# A nanobody against quinol monooxygenase YgiN

The target is quinol monooxygenase YgiN from Hyphomicrobiales.

Target sequence: MSYIVVARWVAKKEHQGDIERILQEFVPQCLTEPGCRSFVAHQSVERPQEFLLYEHYGEEKDFTDHQATSHFKELVLQRAVPLLESRERVPYRILA

Starting nanobody, numbered sequentially rather than by an antibody scheme: EVQLVESGGGLVQAGGSLRLSCVASGIISDDDLLAWYRQPPGNERDWVATIFKDKISYADSVKGRFTVSRDNAKNTLYLQMNSLEPEDTATYYCWDGERMIWGQGTLVTVSS

Predicted starting complex, target first:
Amino acid sequence: MSYIVVARWVAKKEHQGDIERILQEFVPQCLTEPGCRSFVAHQSVERPQEFLLYEHYGEEKDFTDHQATSHFKELVLQRAVPLLESRERVPYRILA
Amino acid sequence: EVQLVESGGGLVQAGGSLRLSCVASGIISDDDLLAWYRQPPGNERDWVATIFKDKISYADSVKGRFTVSRDNAKNTLYLQMNSLEPEDTATYYCWDGERMIWGQGTLVTVSS
């Protein structure tokens, strides 16, 4: 069953550019994961500190594996998290 | 709303040990991405260790010296710190990645 994750990241004011660069490095590595079917990072036009991540995994276990990857630890846990004001993740299933 | 409260910090001699605790006011489970971070004086927060389901990971600087564990029945995350060095001096923060919540921090000072 496909597993969709929608994440919203809000960068600290002075770190918007850092988060942009981190996501540009992160997305291609996510796409190398066998269970990641698509991964698209978006930046809000109106509020450039805000980012929306649309993540599509083959099943929920693939999202679990995603969080155990070396690129998740390096780019998200080590680099991004200290530069964020907030981060939210909400799972969805595909309806249509 | 969940709150995280760290405890167990203090002054310790180099080579010594401390155990930090982080008590959550809400229920935590294996599905929660939990971590320890630390902030050395005058520096940014650094990742220390993560626990998620049966996966545990450590920063290279603490690997072999620190052990993270979790007691879901007590809603508590632990950090056992052994062989402490002066560069381990920092405020240690518990982090809940599911809710993006930080604790208030507990200060660890390692004297030589």

All structures and outcomes described here are computed predictions, not measurements.

The first variant carries K55G in the nanobody's CDR2 and leaves the predicted stability of the complex essentially unchanged. The lysine rests against target A68, whereas glycine makes no persistent contact, which suggests that this packing contributes little. The starting design remains the template, the best design so far and the one on which each new variant is built.

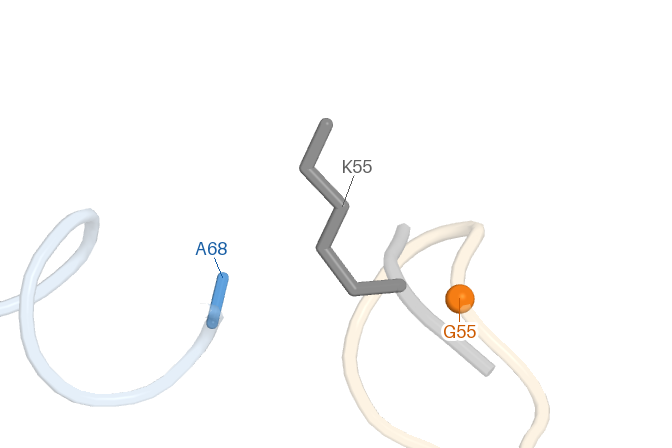
K55G beside target A68, with the old side chain in gray, the new residue in orange and the target in blue. Throughout, dashed lines are the polar contacts of just the one model drawn; the text counts only contacts that most of the models share.

Together, L33A in CDR1 and G97R in CDR3 are predicted to destabilize the complex severely. In the template, L33 lies against target F72, and the backbone of G97 forms a hydrogen bond with target R87. The variant cannot be placed reliably, so its contacts are unknown. Lost hydrophobic packing and a positive charge brought near R87 are both plausible causes, and neither mutation is kept.

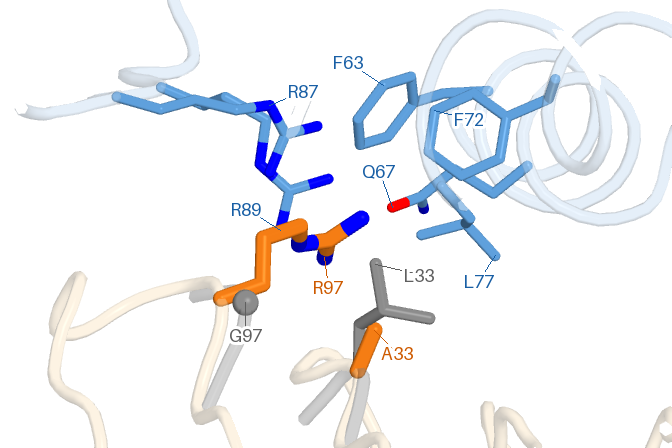
L33A and G97R laid onto the template's pose, near target F72, L77, R87 and R89.

G97D is predicted to stabilize the complex. Where glycine offers only a backbone hydrogen bond to target R87, aspartate forms salt bridges with R87 and R89, and its backbone bonds to R89. Charge complementarity with these neighboring strand arginines is the likely benefit. Nearby packing shifts as well, and binder E44 gains a hydrogen bond to target H15. This variant becomes the template.

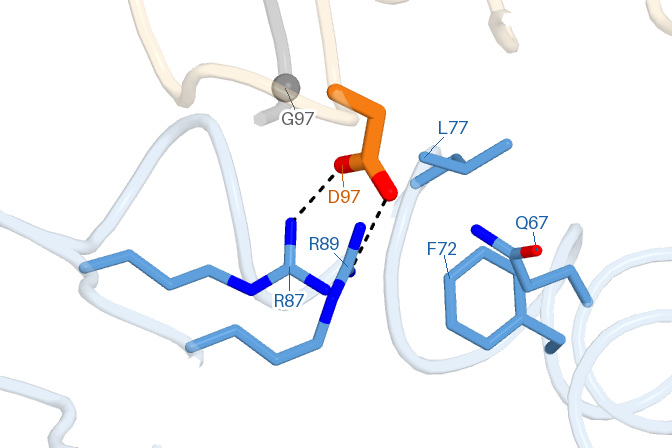
G97D with target Q67, F72, L77, R87 and R89.

With T50F in CDR2, the prediction is a less stable complex. Threonine touches target L77; phenylalanine keeps that contact and reaches K73, which also gains a hydrogen bond from binder S57. The added contacts do not explain the loss, and T50 stays.

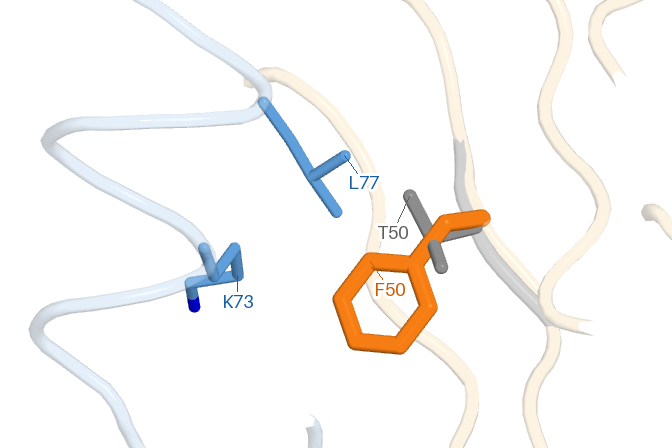
T50F beside target K73 and L77.

Combining F52L in CDR2 with E98Y in CDR3 brings a large predicted destabilization. F52 covers the target's helical residues T64, Q67 and A68, and the smaller leucine no longer reaches T64. E98 forms a salt bridge with target R89, which the neutral tyrosine only grazes. Either loss could be responsible, and the template is retained.

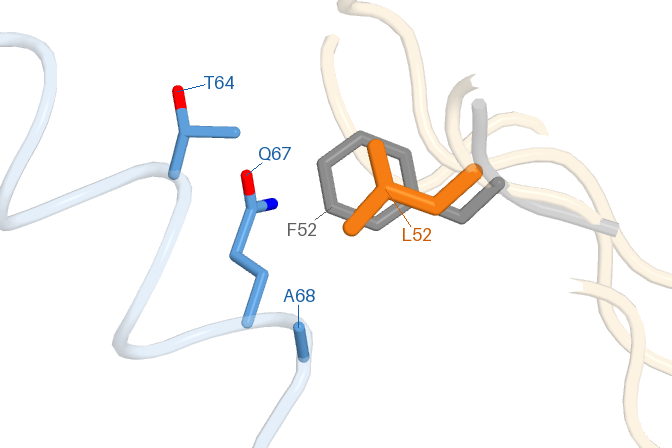
F52L beside target T64, Q67 and A68.

The pair L33V and F52W is predicted to destabilize the complex greatly. The template's L33 contacts target F72 and L77, while its F52 spans T64, Q67 and A68. No trustworthy arrangement emerges for the variant, so the contacts cannot distinguish the effect of the shorter valine from that of the bulkier tryptophan. Both are set aside.

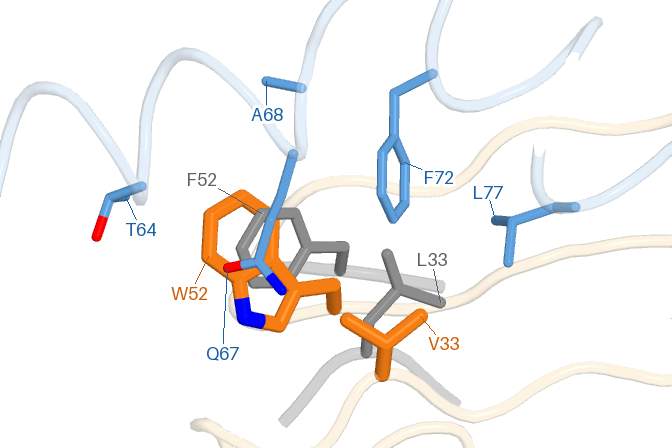
L33V and F52W with target T64, Q67, A68, F72 and L77.

L33F alone sharply lowers the predicted stability. The ring preserves leucine's contacts with target F72 and L77 and adds Q67, so no missing contact accounts for the result. One possibility is that the space against these helical residues accommodates a rigid aromatic ring poorly. Leucine is retained.

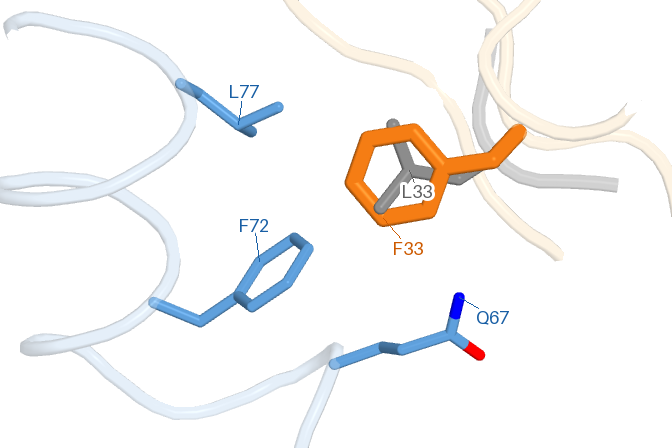
L33F among target Q67, F72 and L77.

For F52S, the model predicts a much less stable complex. Phenylalanine's packing against target T64, Q67 and A68 disappears, and serine establishes nothing lasting in its place. Because the mutation stands alone, it identifies F52 as an important residue, probably for the broad nonpolar face it presents to the helix. The template keeps it.

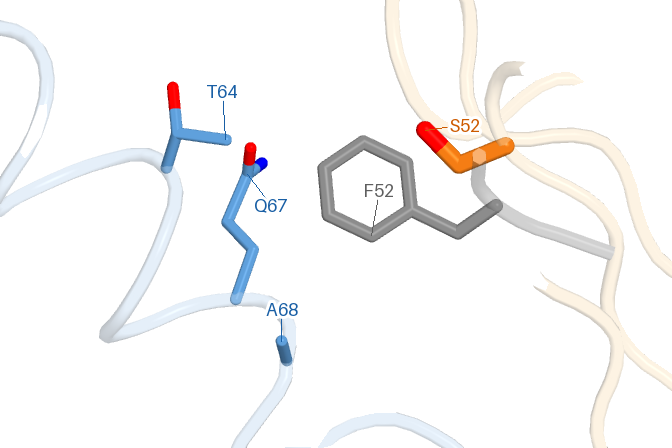
F52S with target T64, Q67 and A68.

K53F and S57D, both in CDR2, are jointly predicted to stabilize the complex. Position 53 rests on target T64 before and after. At position 57, a serine that scarcely reaches target K73 gives way to an aspartate that packs against it and forms a salt bridge. That charge pair is an attractive explanation, although its effect is not separated from that of K53F. The gain comes even though binder K55 now lies near the like charge of K73. Both mutations enter the template.

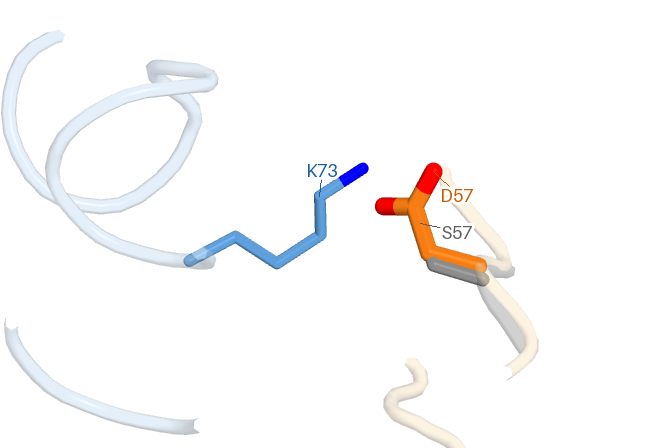
S57D beside target K73.

The variant with L33Y and the CDR3 mutation M100Y is predicted to destabilize the complex. Y33 retains contact with target F72 and L77, and also packs against Q67 and hydrogen-bonds to its backbone. Y100 extends methionine's packing on target R87 and R89 to E88 and hydrogen-bonds to both arginines. These richer contacts leave the decline unexplained, though bulk at either position may carry a cost. Neither tyrosine is adopted.

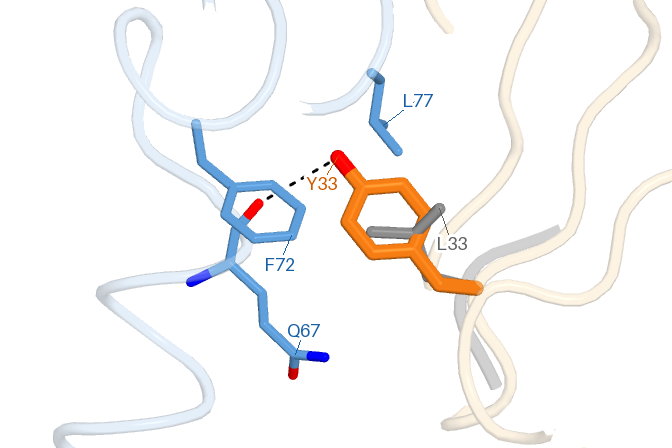
L33Y among target Q67, F72 and L77.

A more stable complex is predicted for M100S. Methionine lies across target R87 and R89, whereas serine concentrates on R87, touching it and hydrogen-bonding to both its backbone and its side chain. The backbone of binder D97 also gains a bond to R87. The benefit could come from the new polar contacts, or from a smaller residue letting CDR3 settle against the strand. S100 joins the template.

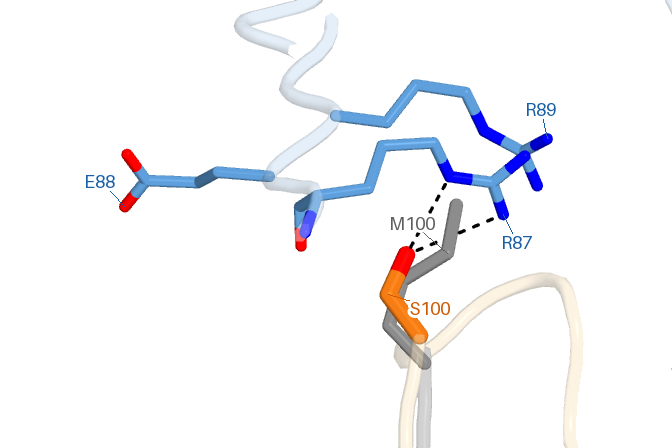
M100S alongside target R87, E88 and R89.

On its own, L33V has no appreciable effect on predicted stability. Valine keeps target L77 and exchanges F72 for Q67, while binder D97 loses its backbone bond to target R89. A smaller aliphatic residue thus seems tolerable here. This casts suspicion on F52W in the earlier pairing with L33V, although that variant has a different template. L33 stays in place.

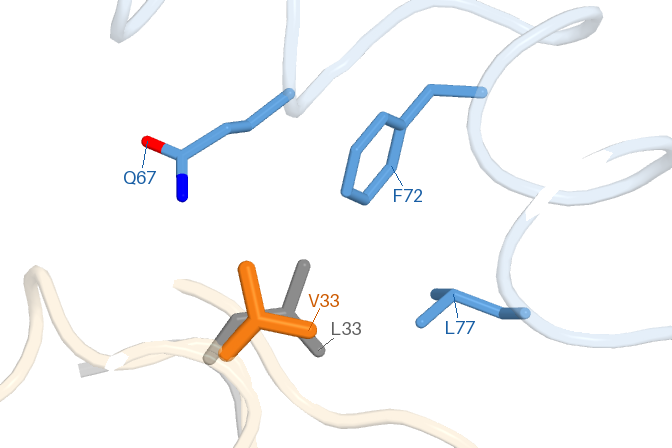
L33V among target Q67, F72 and L77.

D97W is predicted to destabilize the complex strongly. Tryptophan packs against target F72, V76, V81 and R87, hydrogen-bonds to Q67 and keeps the backbone bond to R87. It gives up aspartate's salt bridges and the backbone bond to R89, however, and binder Y37 loses its packing on target L77. Extra hydrophobic contact apparently cannot replace a compact negative charge here, and the template retains D97.

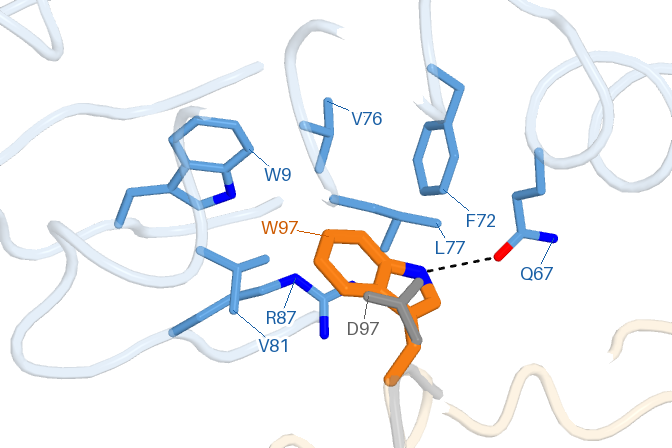
D97W with target residues including Q67, F72, V76, V81 and R87.

Predicted stability falls steeply when F52Y is combined with D97R. The model finds no dependable placement to compare with the template's helix packing at position 52 and salt bridges at 97. Repulsion from target R87 and R89 would fit both variants that carry arginine at 97, but each has a second mutation, and the tyrosine hydroxyl may contribute here. The pair is discarded.

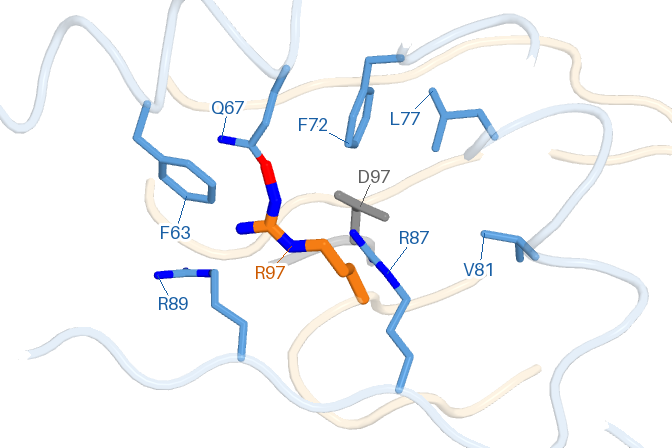
D97R with target residues including F72, L77, R87 and R89.

S100G is predicted to leave the complex about as stable as before. Glycine lacks serine's hydrogen bonds to target R87 and makes only glancing contact with it. Those bonds therefore appear dispensable, and the earlier gain from M100S more likely reflects the removal of methionine's bulk. The template keeps serine.

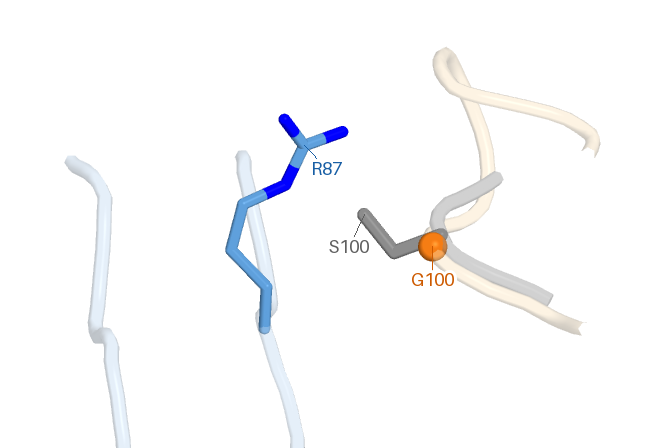
S100G beside target R87.

F52L together with D97E gives a predicted destabilization. Glutamate preserves the salt bridges with target R87 and R89 and adds a hydrogen bond to Q67, but loses the backbone bond to R89. Leucine touches target T64 and Q67 without reaching A68. Among other shifts, binder L33 moves from target L77 to Q67, and binder D57 loses its salt bridge with target K73. The longer acid, the missing ring or both may disturb the fit, and neither mutation is carried forward.

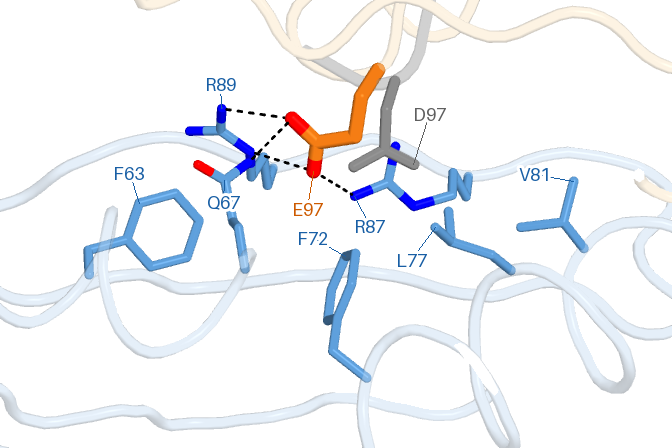
D97E with target residues including Q67, L77, R87 and R89.

The best design overall carries K53F, S57D, G97D and M100S. Its interface is modelled with confidence, and its complex is predicted to be far more stable than that of the starting nanobody.

Final sequence: EVQLVESGGGLVQAGGSLRLSCVASGIISDDDLLAWYRQPPGNERDWVATIFFDKIDYADSVKGRFTVSRDNAKNTLYLQMNSLEPEDTATYYCWDDERSIWGQGTLVTVSS

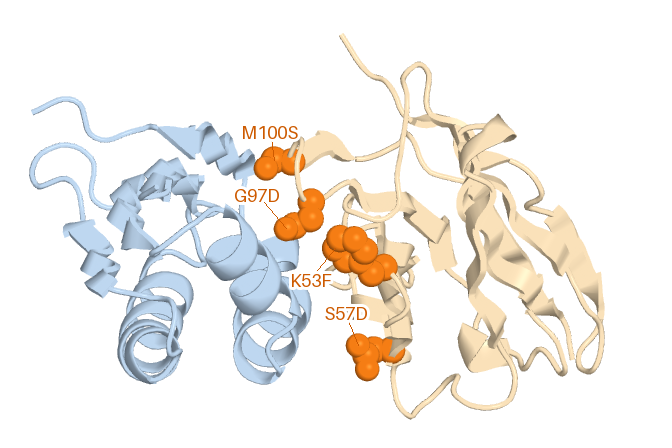
The final complex, with the target in pale blue, the nanobody in pale orange and the side chains that differ from the start as orange spheres.

For this target, the predictions favor a binder that meets basic residues with acidic ones. The clearest case is aspartate at binder position 97, facing target R87 and R89. Aspartate at 57, facing target K73, is also favored, with the qualification that it is tested only alongside phenylalanine at 53. Position 100 is best kept small, with serine and glycine serving about equally.

Against the target's helices, the predictions favor phenylalanine at binder position 52, over T64, Q67 and A68, and a modest aliphatic residue, leucine or valine, at 33 near target L77. Threonine is preferred to phenylalanine at 50, while the lysine at 55 appears expendable. The binder's Y37, W47, W95 and W102 supply further packing along the target surface from K73 to P82, though no variant tests their importance.

The choices to avoid are phenylalanine at 33 or 50, serine at 52 and tryptophan at 97. On the weaker evidence of paired mutations, arginine at 97, tyrosine at 33 and other replacements of F52 are also suspect. Added bulk repeatedly brings new contacts while lowering predicted stability, so matching charge and size is a better guide to this surface than enlarging the area of contact.